Interviewer: The target is bacterial diaminobutyrate--2-oxoglutarate transaminase: MAAGLATLRFIKEQELPERARLLGERLQHRLDALADRQDCIGDVRGLGLMVGVEIVDGREQPDRLGHIPASPRLAAQIQQECLKCGLILEVGGRHSSVIRFLPPLIITEEQVDEIIDRFSEAVQAAREALSC

The starting antibody Fv, numbered sequentially along its heavy (HC) and light (LC) chains, is: VH: DVQLQESGPSLVKPSQTLSLTCSVTGDSITKNSWSWIRKFPGNRLEYMGYVRKNDSKFYNPSLKSRISITRDTSKNQYYLDLNSVTTEDTATYYCANRGKSYWGQGTLVTVSA VL: DIVLTQSPATLSVTPGNSVSLSCRASQSVKDELHWYQQKSHESPRLLIKYVSERASGIPSRFSGSGSGTDFTLSINSVETEDFGMYFCQQHLHWPATFGGGTKLEIK

Designer: All structures and binding effects here are computed, with nothing measured experimentally.

Interviewer: What does HC N54→D, in CDR-H2, do?

Designer: It is predicted to be harmless. The asparagine hydrogen-bonds to the target's D43 and V44 backbone, whereas aspartate rests against target R45. New contacts nearby, including HC K53 to the target's G42 backbone, may compensate. The starting design remains the parent.

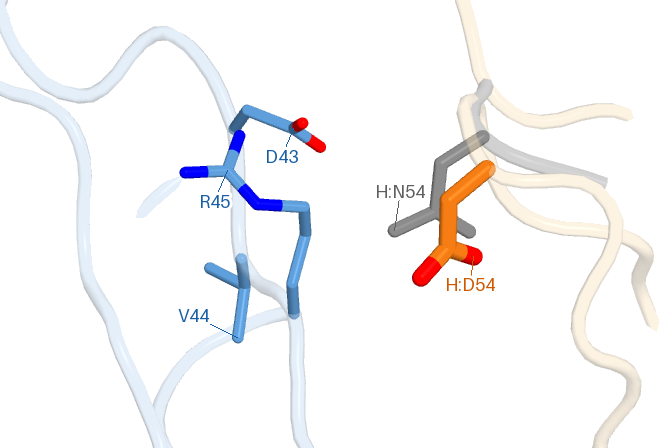
HC N54→D beside D43, V44 and R45, with the old side chain gray, the new one orange and target residues blue. Throughout, dashed lines are the polar contacts of just the one model drawn; the text goes by what most predictions agree on, which may be fewer bonds.

Interviewer: And LC H91→N, in CDR-L3?

Designer: This design is predicted to bind more tightly and becomes the parent. Position 91 loses its backbone hydrogen bond to target H29 and only grazes A33 and D36, while LC E32 loses its salt bridge to target R37. The benefit may be indirect: HC R52, HC F58 and HC R98 gain contacts with the target's Q28, H29 and D32, respectively.

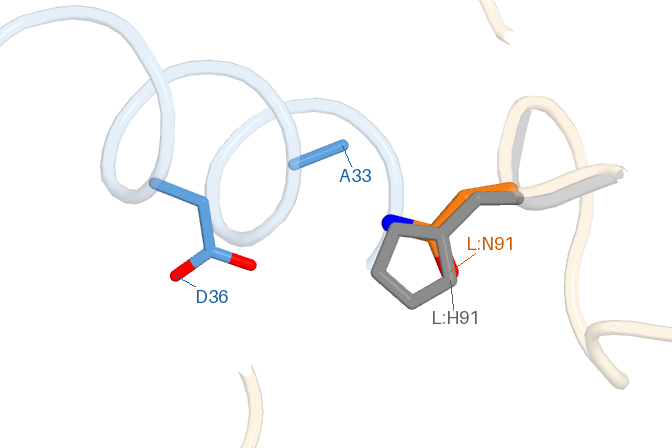
LC H91→N near target A33 and D36.

Interviewer: Next come HC Y50→N, HC R52→Y and HC R98→Q.

Designer: The result is far less likely to bind, by the model, with no reliable placement on the target. All three original residues grip target D32, the tyrosine by a hydrogen bond and the arginines by salt bridges. Disturbing them together probably strips that acid of too many partners.

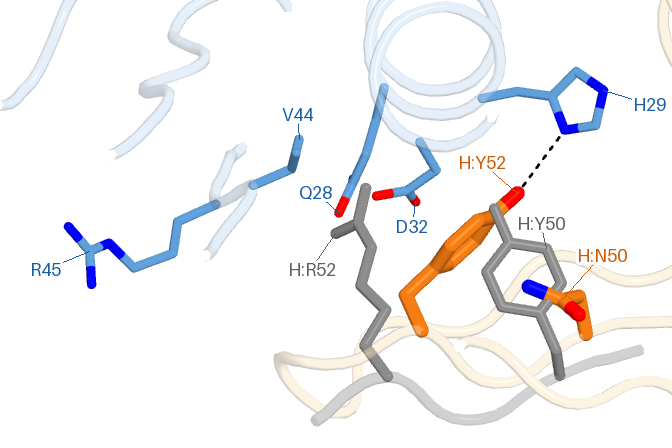
HC R52→Y and HC Y50→N with target Q28, H29, D32, V44 and R45.

Interviewer: What about HC N54→A, HC R98→L and LC H93→Y?

Designer: Predicted binding is about level, so the parent stays. Alanine gives up the hydrogen bonds to target D43 and V44, and leucine loses the salt bridges to D32 and D36. Tyrosine trades a hydrogen bond to target R26 for broader packing across R26, R30 and D113, and LC N91 bonds to target H29. These gains may offset the losses.

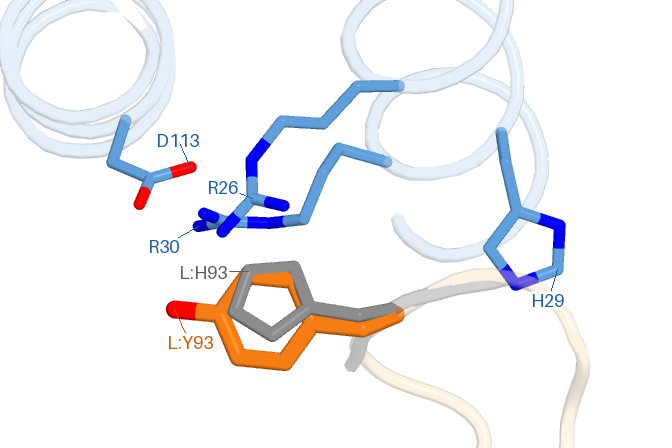
LC H93→Y with target R26, H29, R30 and D113.

Interviewer: How does LC L92→I fare?

Designer: The swap is predicted to be harmless, but is not kept. Both similarly sized hydrophobic side chains lie against target R30, so their branching seems unimportant.

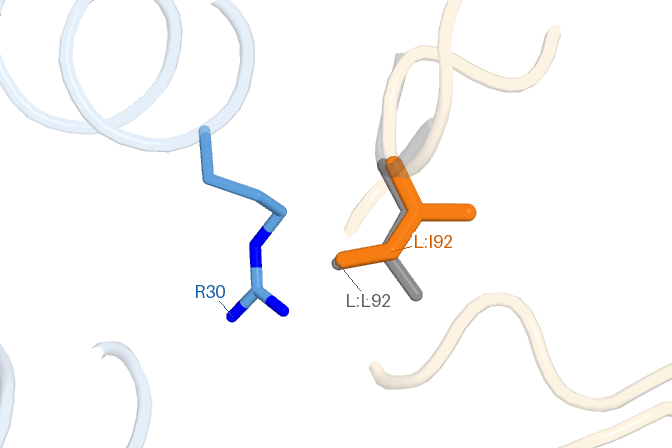
LC L92→I beside target R30.

Interviewer: Suppose we combine HC R98→K, LC D31→E and LC Y50→F.

Designer: That is predicted to bind more weakly. Lysine keeps the salt bridge to target D36 but misses D32, which arginine's broader head also reaches. Glutamate merely brushes target R37, where aspartate forms a salt bridge, though LC E32 regains its own. Phenylalanine still lies against R37. Conserving charge evidently need not conserve contacts.

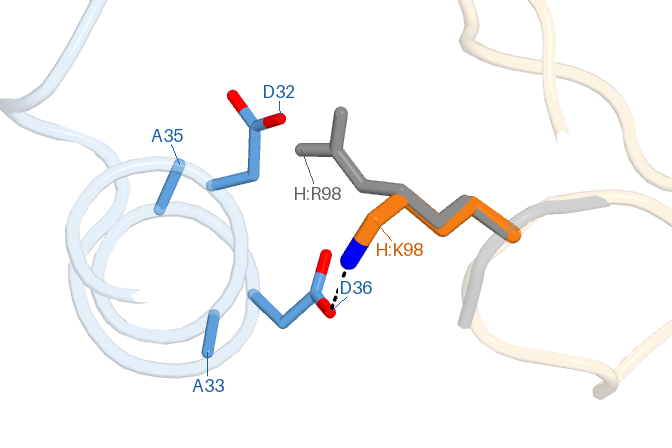
HC R98→K with target D32, A33, A35 and D36.

Interviewer: And HC R52→V, HC N54→H and LC W94→D?

Designer: By the model, binding becomes far less likely, and no dependable complex emerges. The original HC residues bond to target Q28, D32, D43 and V44, while the tryptophan covers H29. Changing polar and aromatic contacts together may be too much, but no single swap can be blamed.

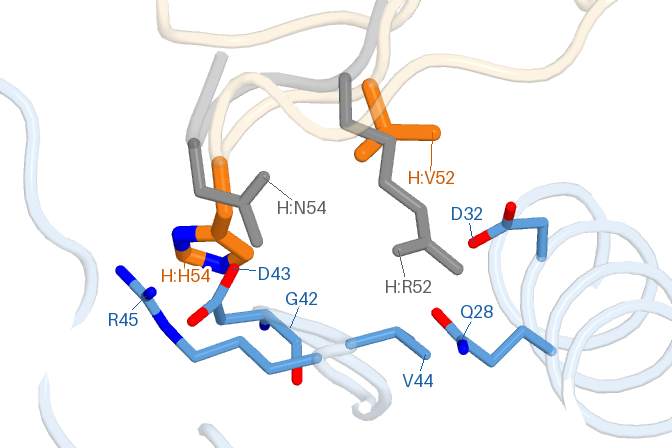
HC N54→H and HC R52→V, overlaid on the parent's pose, with target Q28, D32 and G42 to R45.

Interviewer: What happens with LC Y50→D alone, in CDR-L2?

Designer: It is predicted to be very harmful. Tyrosine lies against target R37, while the short aspartate hardly reaches it. LC E32 regains its bridge to R37, but HC Y50 loses its hydrogen bond to target H29. A ring's broad surface seems more useful here than an opposite charge, particularly with the target's acidic D36 nearby.

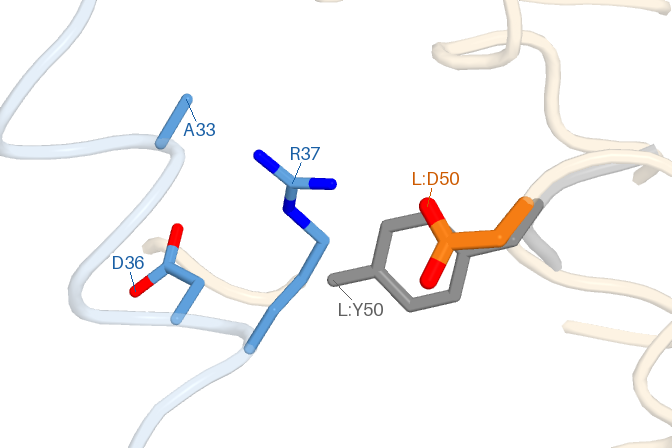
LC Y50→D near target A33, D36 and R37.

Interviewer: The next step is HC Y50→R, HC F58→Q and LC Y50→Q.

Designer: This variant is much less likely to bind, by the model, and has no trustworthy pose. It removes rings that sit against the target helix at E25, Q28, H29, D32 and R37. Flexible polar side chains probably cannot replace that surface.

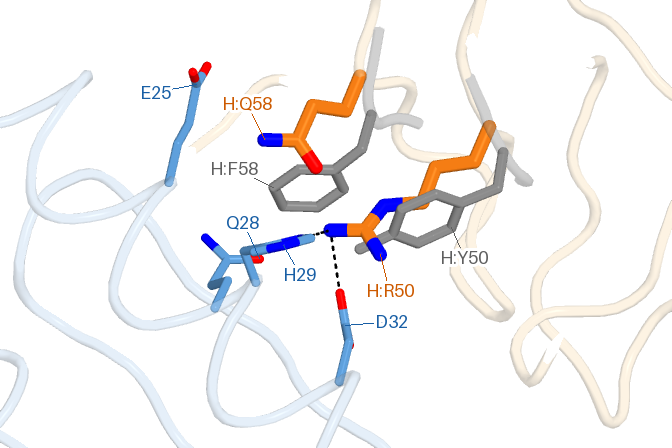
HC Y50→R and HC F58→Q with target E25, Q28, H29 and D32.

Interviewer: How about HC N54→R, HC F58→P and LC Y50→F?

Designer: Predicted binding is far weaker. Arginine gains a salt bridge to target D43, but loses the V44 backbone bond and approaches the like-charged R45. Proline abandons the packing on target E25, Q28 and H29, and may distort the binder's backbone. The new phenylalanine keeps contact with target R37, making the HC swaps likelier suspects.

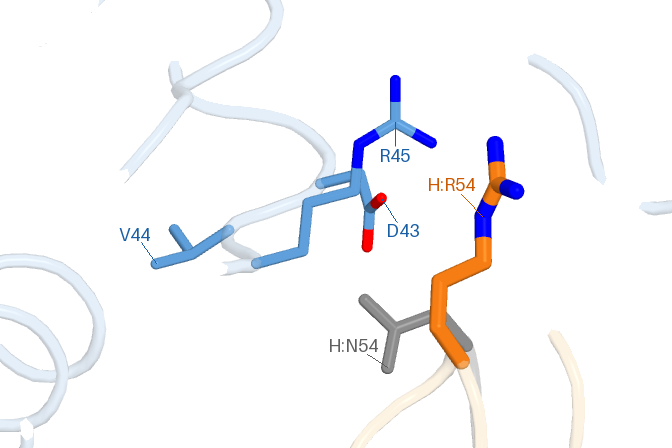
HC N54→R beside target D43, V44 and R45.

Interviewer: Take HC R52→N, HC F58→L and LC E32→D.

Designer: Together they are predicted to be harmless, leaving the parent in place. Asparagine replaces arginine's salt bridge and its contacts with target Q28 and V44 with a hydrogen bond to D32, which apparently suffices. Leucine covers the same target residues as phenylalanine, and LC position 32 is peripheral either way.

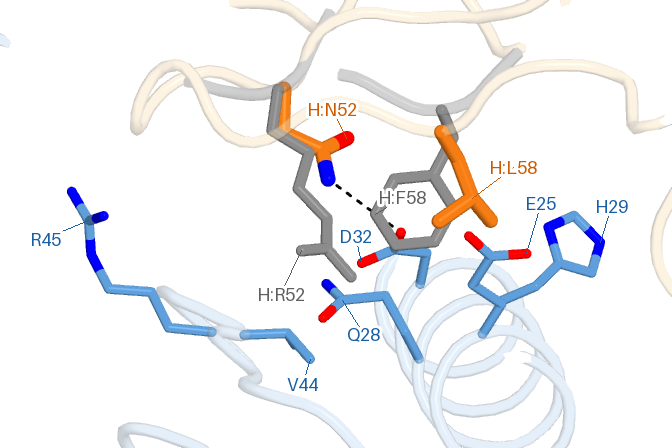
HC F58→L and HC R52→N with target E25, Q28, H29, D32, V44 and R45.

Interviewer: And HC R52→N with HC K53→R and HC G99→K?

Designer: The combination is predicted to be helpful, and all three swaps enter the parent. Asparagine again bonds to target D32. The new arginine skims target G42 and G66, where lysine has no lasting contact. In CDR-H3, lysine packs against target D36, which glycine scarcely meets. Extra surface and positive charge beside that acid may help, though the credit is shared.

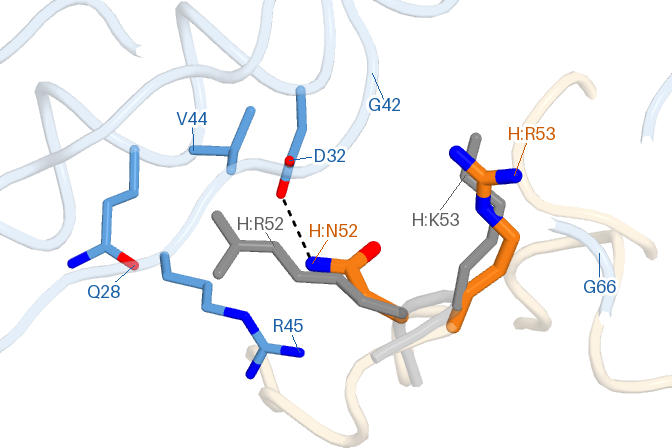
HC R52→N and HC K53→R with target Q28, D32, G42, V44, R45 and G66.

Interviewer: What follows from HC R98→N, LC Y50→Q and LC H93→G?

Designer: Much weaker binding is predicted. Asparagine offers only a hydrogen bond to target D36 in place of arginine's salt bridges, and glycine loses the bond to R26. Glutamine adds a hydrogen bond to target R37, but the antibody shifts, and HC N54 loses its bonds to target D43 and V44.

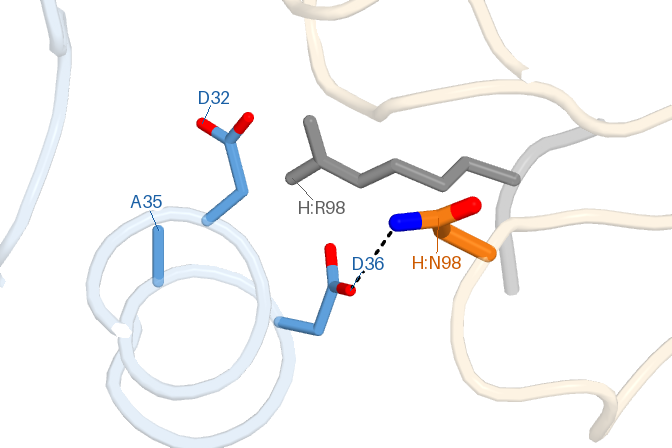
HC R98→N with target D32, A35 and D36.

Interviewer: Consider HC F58→Y, LC Y50→W and LC W94→Y.

Designer: They are predicted to be harmful as a set. The HC tyrosine bonds to target Q28 but loses the packing on E25 and H29. The LC rings still meet target R37 and H29. Thinner coverage of the helix, with HC Y50 also no longer packing against H29, may explain the decline.

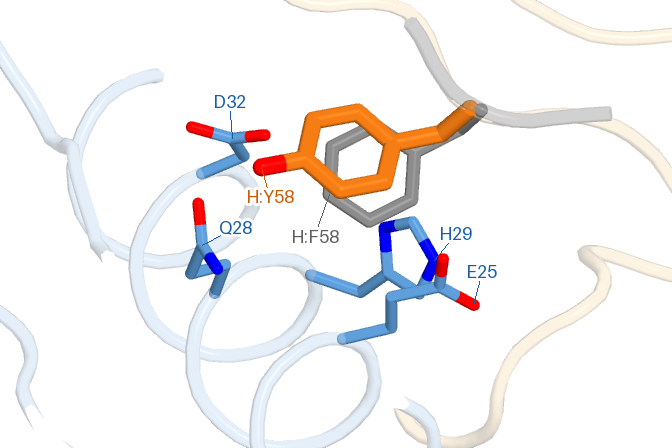
HC F58→Y with target E25, Q28, H29 and D32.

Interviewer: And LC H93→Y by itself?

Designer: Predicted binding is essentially unchanged, so histidine stays. Tyrosine exchanges the hydrogen bond to target R26 for one to D113 and spreads across R26, R30 and D113. More contact brings no evident advantage here.

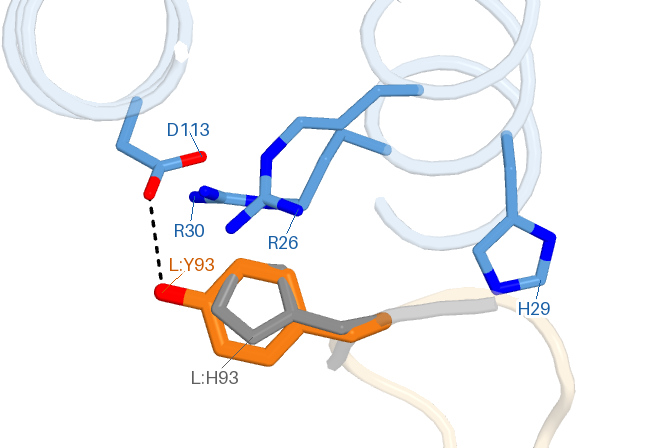
LC H93→Y with target R26, H29, R30 and D113.

Interviewer: What about HC Y50→F, HC F58→I and LC Y50→L?

Designer: The model makes this far less likely to bind. Without the hydroxyl, HC position 50 loses its hydrogen bonds to target H29 and D32. Isoleucine retains only target Q28, while leucine still touches R37. HC R98 also loses its bridge to target D32, so weakened polar anchoring plausibly contributes.

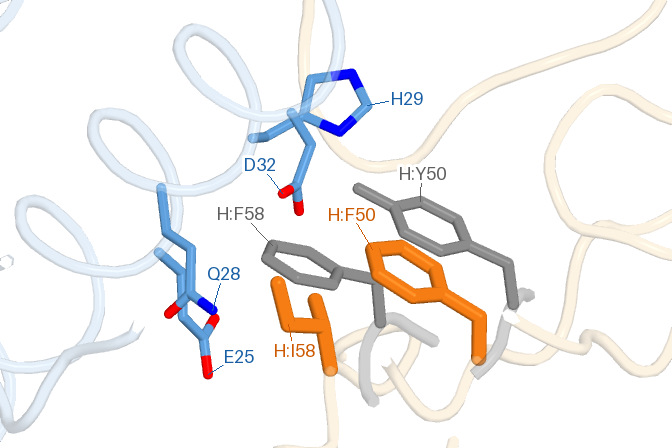
HC F58→I and HC Y50→F with target E25, Q28, H29 and D32.

Interviewer: Which design comes out best overall?

Designer: The one carrying LC H91→N, HC R52→N, HC K53→R and HC G99→K. It has a confidently modelled interface and is predicted to bind more tightly than the start: VH: DVQLQESGPSLVKPSQTLSLTCSVTGDSITKNSWSWIRKFPGNRLEYMGYVNRNDSKFYNPSLKSRISITRDTSKNQYYLDLNSVTTEDTATYYCANRKKSYWGQGTLVTVSA VL: DIVLTQSPATLSVTPGNSVSLSCRASQSVKDELHWYQQKSHESPRLLIKYVSERASGIPSRFSGSGSGTDFTLSINSVETEDFGMYFCQQNLHWPATFGGGTKLEIK

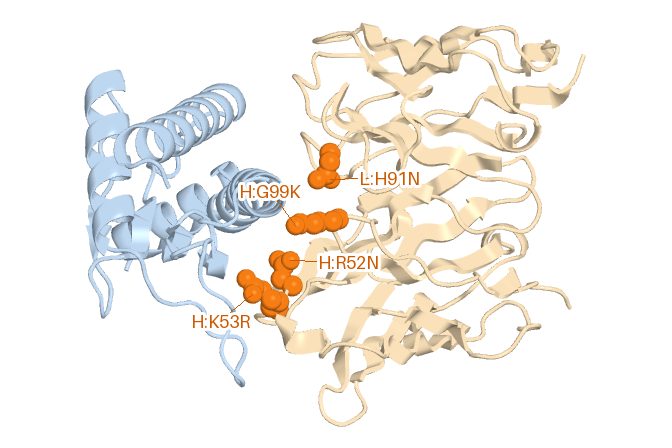
The final complex, with the target pale blue, the binder pale orange and side chains differing from the start as orange spheres.

Interviewer: So what does this target want from a binder?

Designer: The predictions favor surrounding its helix from E25 to R37. The target's D32 and D36 suit hydrogen-bond donors and positive charges: HC Y50, HC N52, HC R98 and HC K99, although the arginine can be lost in one combination. Its H29 suits LC W94 and the small, polar LC N91, while HC position 58 takes phenylalanine or leucine. Its R37 favors LC Y50 for packing and LC D31 for charge pairing.

At the edges, LC K30 pairs with target D117 and HC N54 bonds to target D43 and V44. LC position 92 accepts leucine or isoleucine, and LC position 93 histidine or tyrosine.

The predictions argue against trading the LC Y50 ring for a short acid, removing several partners of target D32 together, or stripping multiple rings from the helix. A new salt bridge or hydrogen bond does not guarantee a predicted gain when packing is lost elsewhere.